# Interface replacements in a nanobody against PTS sugar transporter subunit IIA

The starting design was a 122-residue nanobody that lay against PTS sugar transporter subunit IIA using all three CDR loops and part of its framework. Nothing was measured in a laboratory: structures and outcomes alike came from computation.

Target sequence: MNLSEIFNENAIAVDIPADSKMKALEYLTDLLYKDQAIGDESEFLKDVLIREGEGQTGIGDGIAIPHGKSGTVRKDCIAFGKLKQPVTWESVDGKPVSVIFLFAVNKTTDADNHLRMMAMVARSLADEEICRRIKEVATKEDVFAVINEITAAMGIPAVN

Starting nanobody: QVQLQESGGGLVQAGGSLRLSCAASGTLDGIYARGWYRQAPGKEREFVATIASSGRTRYADSVKGRFTISRDNAKNTVYLQMNSLKPEDTAVYYCAVITLEEEDSLLLKFYWGQGTQVTVSS

Co-folded model of the target and the binder:
Amino acid sequence: MNLSEIFNENAIAVDIPADSKMKALEYLTDLLYKDQAIGDESEFLKDVLIREGEGQTGIGDGIAIPHGKSGTVRKDCIAFGKLKQPVTWESVDGKPVSVIFLFAVNKTTDADNHLRMMAMVARSLADEEICRRIKEVATKEDVFAVINEITAAMGIPAVN
Amino acid sequence: QVQLQESGGGLVQAGGSLRLSCAASGTLDGIYARGWYRQAPGKEREFVATIASSGRTRYADSVKGRFTISRDNAKNTVYLQMNSLKPEDTAVYYCAVITLEEEDSLLLKFYWGQGTQVTVSS
Repeated sequence: MNLSEIFNENAIAVDIPADSKMKALEYLTDLLYKDQAIGDESEFLKDVLIREGEGQTGIGDGIAIPHGKSGTVRKDCIAFGKLKQPVTWESVDGKPVSVIFLFAVNKTTDADNHLRMMAMVARSLADEEICRRIKEVATKEDVFAVINEITAAMGIPAVN
Repeated sequence: QVQLQESGGGLVQAGGSLRLSCAASGTLDGIYARGWYRQAPGKEREFVATIASSGRTRYADSVKGRFTISRDNAKNTVYLQMNSLKPEDTAVYYCAVITLEEEDSLLLKFYWGQGTQVTVSS
């Protein structure tokens, strides 16, 4: 089991010019569509917004972990986005969000390993050093470096 | 389900101190953070402080340097030491537990106490 099963280079973007929560989610949904991880952008975005209505996804320090549990998901995965500027987002600390981990999960997924790995990623974002580094990323390579650090902290082998 | 019991609120003069406590009972897997929020009359509930499962603390800018969150895991209790209190700190203070539940596909859920009044007089 390794992190490459849920992260890939094509679903990672920095300097996203979105100026609202909705535009940020649309941008990341488009990345997933272009990566063929989802089959329908509108259906997936609708499912993400349903889950946004069930609880807060801003976990603090400018980071959010929105997610869509959707029948249009072809591959369980995480899209990563860093915005050029923070946007308003319901967060545990009341601060705006600039870093987003958008989780895509199929409605019929019985693969506990993928959900557990995604939860481990979410929990690692409570670590102060990881949070500091992820907020400072400027390139896709920087993002992978932080993701590999997350994996090492959890005892998951790094992706070669 | 978790049950939360706040204590320690009251009336205090500006510049004074109070210590809030929040005992949790019951069993709840997936605790992500515990913390304190407050709500002044006519305002929305706002973040004050959290302590993550890792022990990392976070504070609102308005209380940083004056308030300290801590915990006693053996008693399943979190504390908020409030020093140098200002009239602006007057509010109902709510204890919170925040969970990240894997069964609900990474949904953050808040469990709230009933609140304890803090009144800071000038």

Numbering is sequential along each chain and follows no antibody scheme. In CDR3, Leu100, Leu106, Leu107 and Leu108 covered a target surface that included Ala122, Phe103, Glu54 and Ile59, while Ile98 and Phe110 met target Val92. Framework Tyr37 and Phe47 also reached that valine. Tyr32 of CDR1 rested on target Ile59 and Ala126, and Arg56 and Arg58 of CDR2 formed salt bridges with target Asp61. A script chose the replacements, making each candidate from the running best.

## L108F

L108F gave a poorer predicted binder than the starting design and was not kept. The CDR3 leucine had lain against target Gln56 and Ile59, whereas phenylalanine met Ile59 and Ile65. The binder's neighbouring Leu107 lost contact with target Glu54, suggesting that the rigid ring could be accommodated only by disturbing the loop.

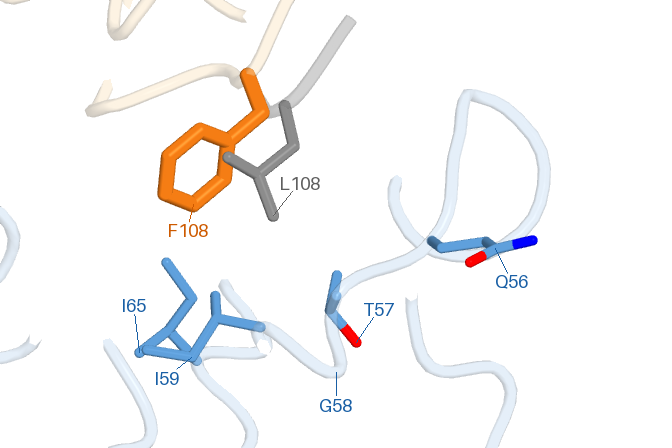
L108F beside target Gln56, Ile59 and Ile65, with the old side chain in gray, the new one in orange and target residues in blue. These views use one predicted model apiece and draw its polar contacts as dashes; only those that persist from model to model count as bonds in the text.

## Y32K/L106F

With Y32K/L106F, the nanobody became a far poorer predicted binder, so the starting design stood. Tyr32 had contacted target Ile59 and Ala126, and Leu106 had sat against target Phe103, Met118 and Ala119. The candidate could not be placed reliably, leaving its contacts unknown. A charge on a nonpolar surface, an oversized ring in CDR3, or both may have been responsible.

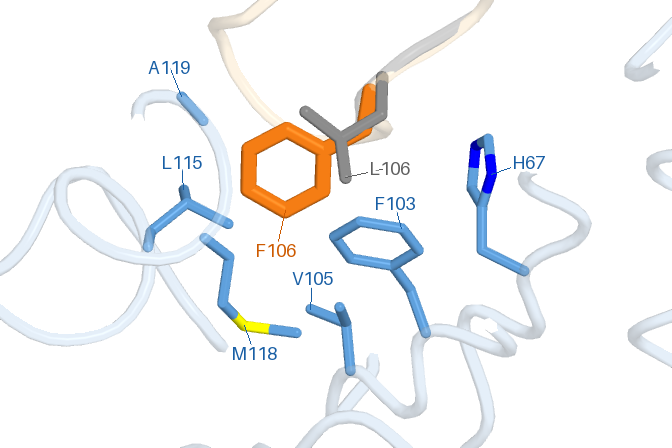
L106F among target His67, Phe103, Met118 and Ala119.

## I31Y/E102V

Predicted binding was essentially unchanged by I31Y/E102V, which was set aside. Either side chain at CDR1 position 31 only grazed target Arg123. In CDR3, valine gave up the glutamate's salt bridge to target Arg116 and made only faint contact with Leu115 and Ala119. New hydrogen bonds from binder Gly30 to target Arg123 and from binder Ser54 to target Ala126 may have compensated, or the bridge may have mattered little.

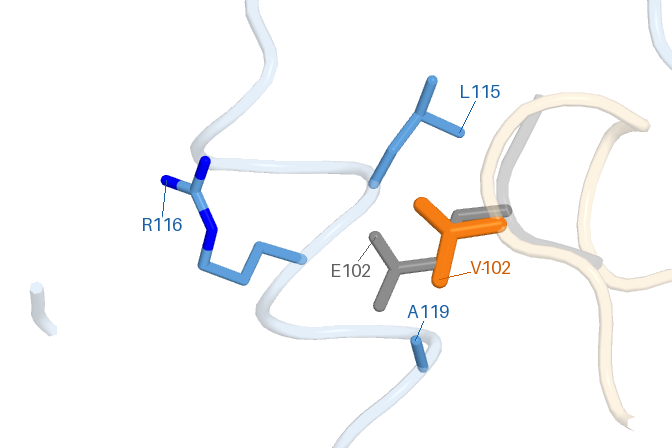
E102V beside target Leu115, Arg116 and Ala119.

## G30D/R56F

G30D/R56F produced a better predicted binder and became the running best. Where glycine in CDR1 had scarcely reached target Arg123, Asp30 formed a salt bridge and a backbone hydrogen bond with it. In CDR2, Phe56 surrendered the arginine's bridge to target Asp61 but stayed against Glu128. Binder Ser54 also gained a hydrogen bond to the backbone of target Ala126. Either the new charge pair or the aromatic packing could have supplied the benefit.

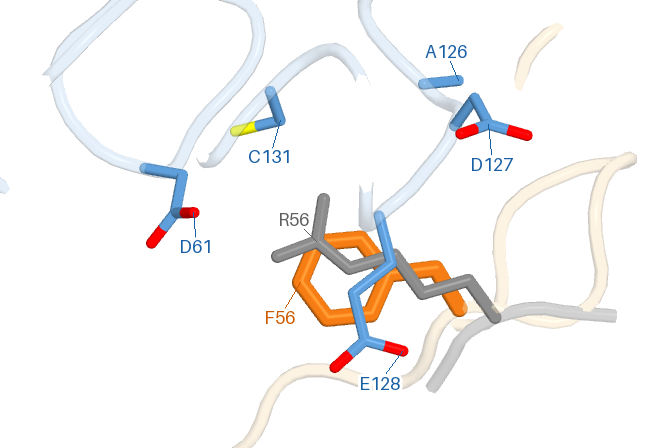
R56F near target Asp61, Glu128 and Cys131.

## D30N/I31V

The D30N/I31V candidate was about level with the running best in predicted binding and was not adopted. Neutral Asn30 lost the salt bridge and backbone hydrogen bond to target Arg123. Val31 preserved the isoleucine's main-chain hydrogen bond to the same arginine. Unless valine offset a loss, the charge at binder position 30 was probably dispensable here.

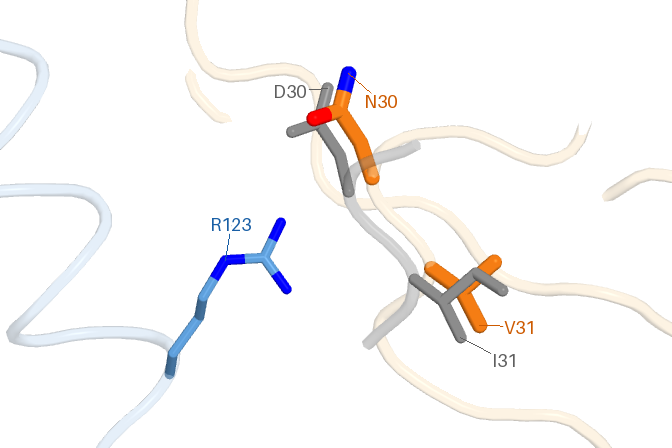
D30N/I31V next to target Arg123.

## S54T/L107R

A better predicted binder emerged from S54T/L107R, and both replacements were carried forward. Thr54 retained the serine's hydrogen bond to the backbone of target Ala126 and, with its extra methyl group, added packing against Ala126 and Asp127. Arg107 lay along target Glu54 as leucine had, but also formed a salt bridge with it. Each replacement thus kept an interaction and added another, which plausibly outweighed the loss of binder Asp30's backbone bond to target Arg123.

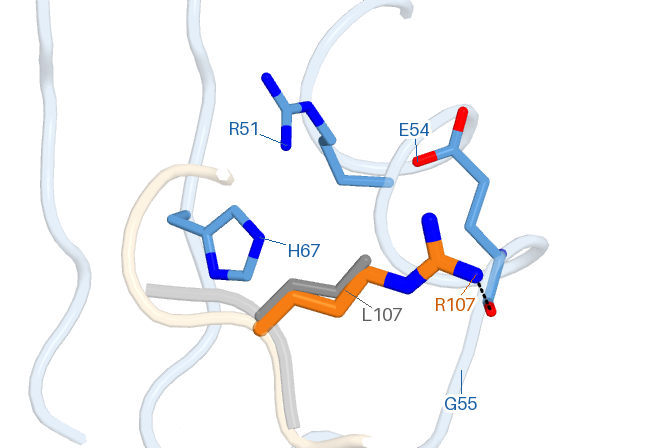
L107R beside target Arg51, Glu54 and His67.

## T54N/R58D

T54N/R58D was a far poorer predicted binder and was discarded. Thr54 had fitted against target Ala126 and Asp127, and Arg58 had paired with target Asp61, but no trustworthy arrangement was obtained for the candidate. Placing a carboxylate near that aspartate may have caused repulsion, although the loss of threonine's fit could also have contributed.

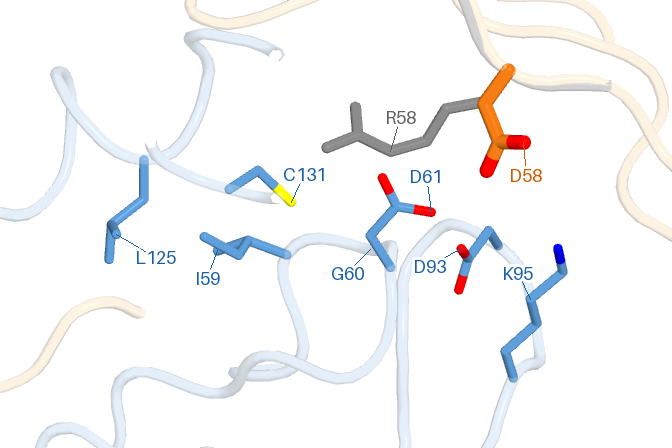
R58D laid onto the earlier design's pose, near target Asp61, Asp93 and Lys95.

## A52S/L108I

A52S/L108I took over as the running best, being a better predicted binder. In CDR2, Ser52 kept the alanine's contact with target Ala126 and added a hydrogen bond to its backbone. Leu108 had by now rested on target Ile59 alone, whereas isoleucine, which branches closer to the main chain, also reached Thr57 and Ile65.

Elsewhere, binder Tyr32 exchanged a hydrogen bond to the target backbone at Ala122 for one at Leu125. Binder Asp104 and Ser105 gained polar links to target Lys69 and His67 respectively, while binder Arg58 lost its bridge to target Asp61. The benefit could not be assigned to either replacement alone.

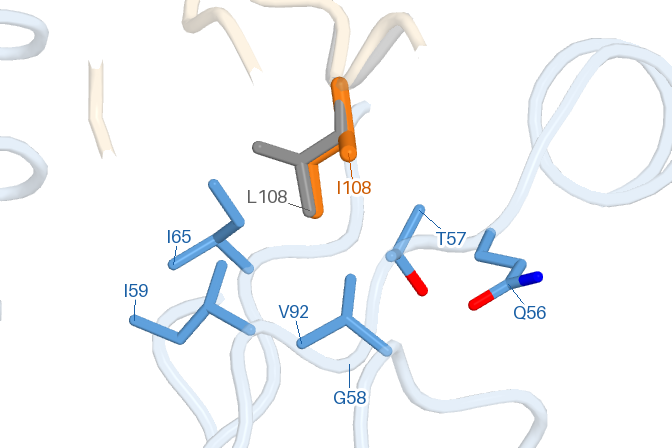
L108I among target Thr57, Ile59, Ile65 and Val92.

## D30N/R107I

D30N/R107I made the nanobody a poorer predicted binder and was dropped. Asn30 held target Arg123 by a hydrogen bond in place of a salt bridge. Ile107 still touched target Arg51 and removed the positive charge beside it, but forfeited the bridge to Glu54. The link between binder Asp104 and target Lys69 also disappeared. Because D30N had been tolerated in an earlier pairing, losing Arg107 was the likelier cause.

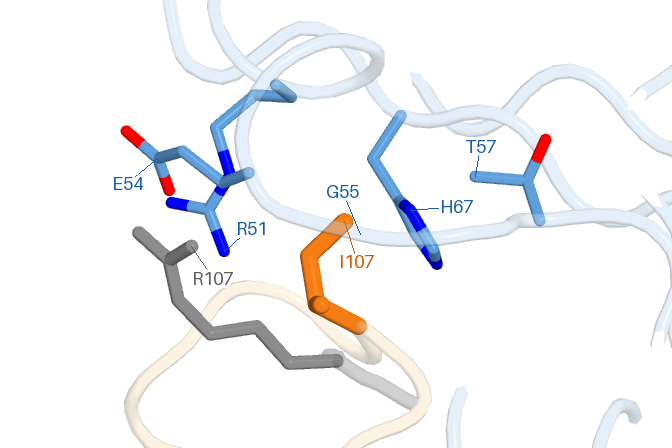
R107I beside target Arg51, Glu54 and Thr57.

## R58N

On its own, R58N yielded a better predicted binder and was retained. The arginine had been resting against target Asp61 without a salt bridge. The shorter, neutral asparagine instead hydrogen-bonded to target Asp93 and Lys95. The backbone of binder Tyr59 also engaged that lysine, and binder Phe56 settled against target Asp61. An amide can both donate and accept hydrogen bonds, which probably suited this patch of mixed charge.

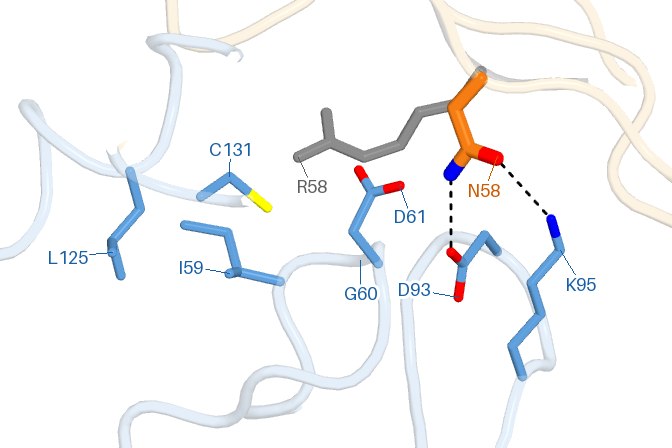
R58N near target Asp61, Asp93 and Lys95.

## L106W

L106W resulted in a far poorer predicted binder, and leucine stayed. Leu106 had touched target Ala119 and made a backbone hydrogen bond to Arg51. Tryptophan lacked that bond but spread across target His67, Phe103, Val105, Leu115, Met118 and Ala119. Meanwhile, binder Leu100, Asp104 and Ser105 lost interactions with target Ile59, Lys69 and His67 respectively. The bulky indole apparently won its contacts at the expense of the surrounding loop.

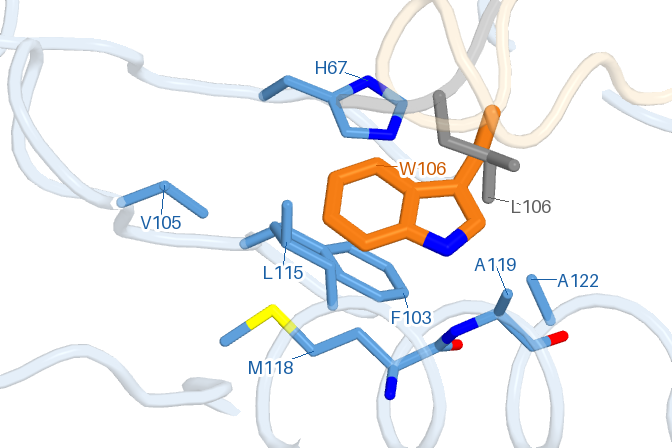
L106W among target His67, Phe103, Leu115, Met118 and Ala119.

## Y32G/T54L

The Y32G/T54L candidate was a much poorer predicted binder and went no further. Tyr32 had lain against target Ile59, Arg123, Leu125 and Ala126, and both it and Thr54 had hydrogen-bonded to the target backbone. No dependable pose was found after the change. Glycine removed the ring and leucine lacked threonine's hydroxyl, so the binder may have lost its hold around target Ala126.

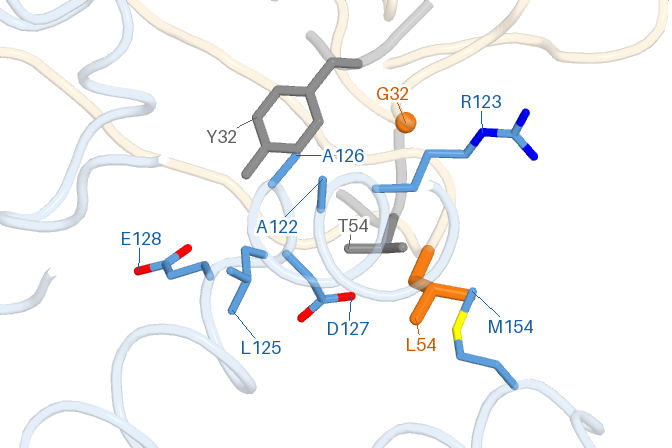
Y32G/T54L near target Arg123, Leu125, Ala126 and Asp127.

## D104G/S105T

D104G/S105T made no appreciable difference to predicted binding, leaving the running best in place. Gly104 replaced the aspartate's salt bridge to target Lys69 with a backbone hydrogen bond. Thr105 hydrogen-bonded to target Arg51 where serine had bonded to His67, and it lay against both of these and Lys69. Binder Leu106 gained contact with target Phe103 and Leu115. This part of CDR3 seemed able to trade one set of interactions for another.

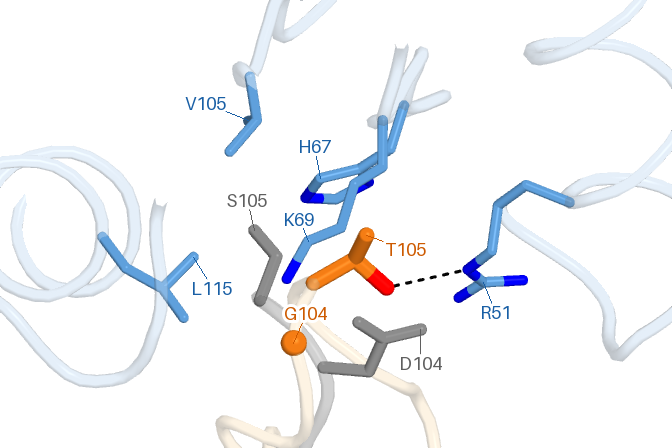
D104G/S105T beside target Arg51, His67 and Lys69.

## S53L/T54I

A far poorer predicted binder came from S53L/T54I, which was rejected. Ser53 had only brushed target Ala126, and leucine found no consistent partner. Ile54 still touched target Asp127 but could not reproduce the hydroxyl's bond to the Ala126 backbone. Binder Tyr32 lost its bonds to target Leu125 and Ala126, and binder Lys64 approached the like-charged target Lys95. The missing hydroxyl was a plausible cause, although it was not tested separately.

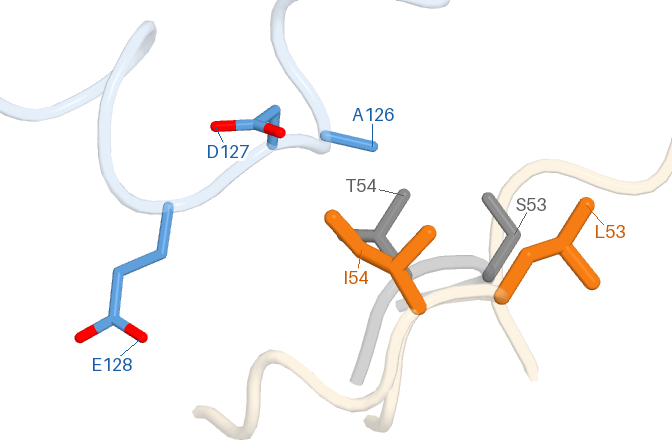
S53L/T54I beside target Ala126, Asp127 and Glu128.

## Y32L/L106T

Y32L/L106T left the nanobody a far poorer predicted binder and was not carried forward. In place of tyrosine's broad packing and hydrogen bonds, Leu32 merely skimmed target Ala122. Thr106 left target Ala119, hydrogen-bonding to Arg51 and His67 and touching Met118. Binder Ser52 and Thr54 both lost their packing against target Ala126, suggesting that the tyrosine might also have helped to seat CDR2.

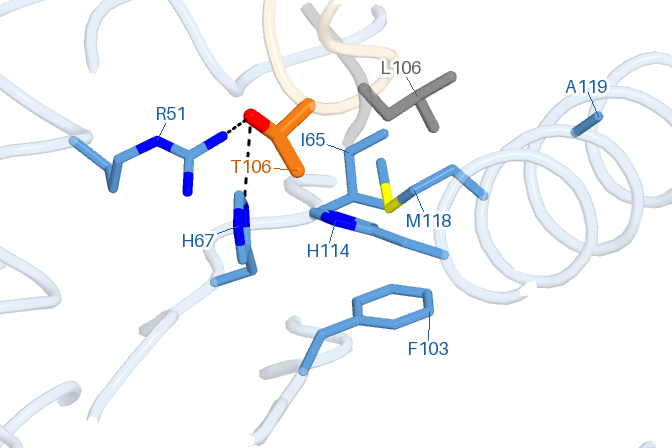
L106T among target Arg51, His67, Met118 and Ala119.

## S52V/S53W

S52V/S53W was a poorer predicted binder, so both serines remained. Val52 stayed against target Ala126 without the serine's hydrogen bond. Position 53 had hardly touched the target, but tryptophan there reached target Arg123, Ala126 and Ile156 and bonded to the Arg123 backbone. These gains apparently failed to offset the missing hydroxyl and binder Tyr32's lost contacts with target Ile59 and Leu125.

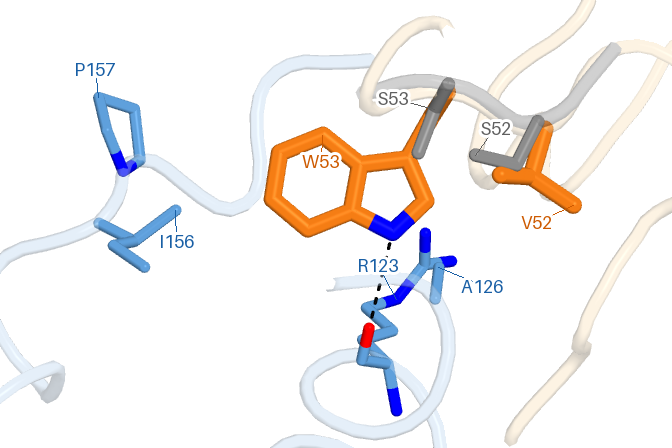
S52V/S53W near target Arg123, Ala126 and Ile156.

## G30D/A52S/S54T/R56F/R58N/L107R/L108I

The best design overall was the one completed by R58N. It carried these seven replacements and was a far better predicted binder than the start, with a confidently modelled interface.

Final nanobody: QVQLQESGGGLVQAGGSLRLSCAASGTLDDIYARGWYRQAPGKEREFVATISSTGFTNYADSVKGRFTISRDNAKNTVYLQMNSLKPEDTAVYYCAVITLEEEDSLRIKFYWGQGTQVTVSS

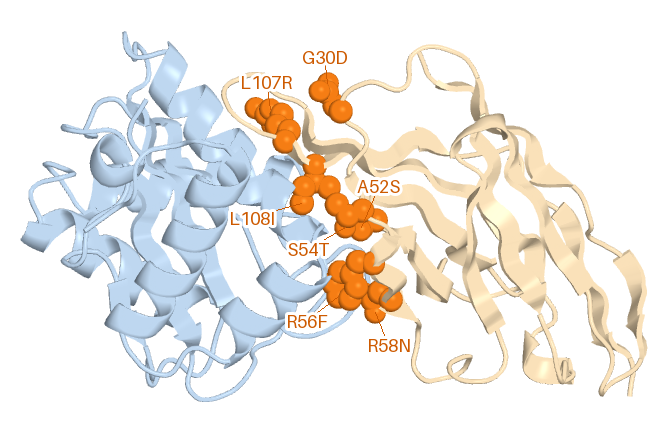
The whole final complex, with the target in pale blue, the binder in pale orange and side chains that differ from the start as orange spheres.

Around target Leu125 and Ala126, the predictions favored hydroxyl-bearing side chains that could both pack and bond to the backbone: binder Tyr32, Ser52 and Thr54. Every candidate that removed one of them fared worse, though always alongside another replacement. Binder Asn58 was preferred to arginine beside target Asp93 and Lys95, the only gain isolated to one replacement. Binder Phe56 and Asp30 arrived together, and the aspartate's charge appeared optional.

In CDR3, the predictions favored moderately sized aliphatic residues, Leu106 and Ile108, against the target's nonpolar surface, with Arg107 between them pairing with target Glu54. Binder positions 31, 102, 104 and 105 tolerated the changes tried. The contacts of binder Tyr37, Ile98 and Phe110 with target Val92 persisted but were never tested.

The changes to avoid, on these predictions, were aromatic bulk at binder positions 106 and 108 and, less certainly, an acid at 58 or the loss of the hydroxyls facing target Ala126. Extra contacts from a larger side chain did not improve predicted binding when neighbouring residues lost their own hold in exchange.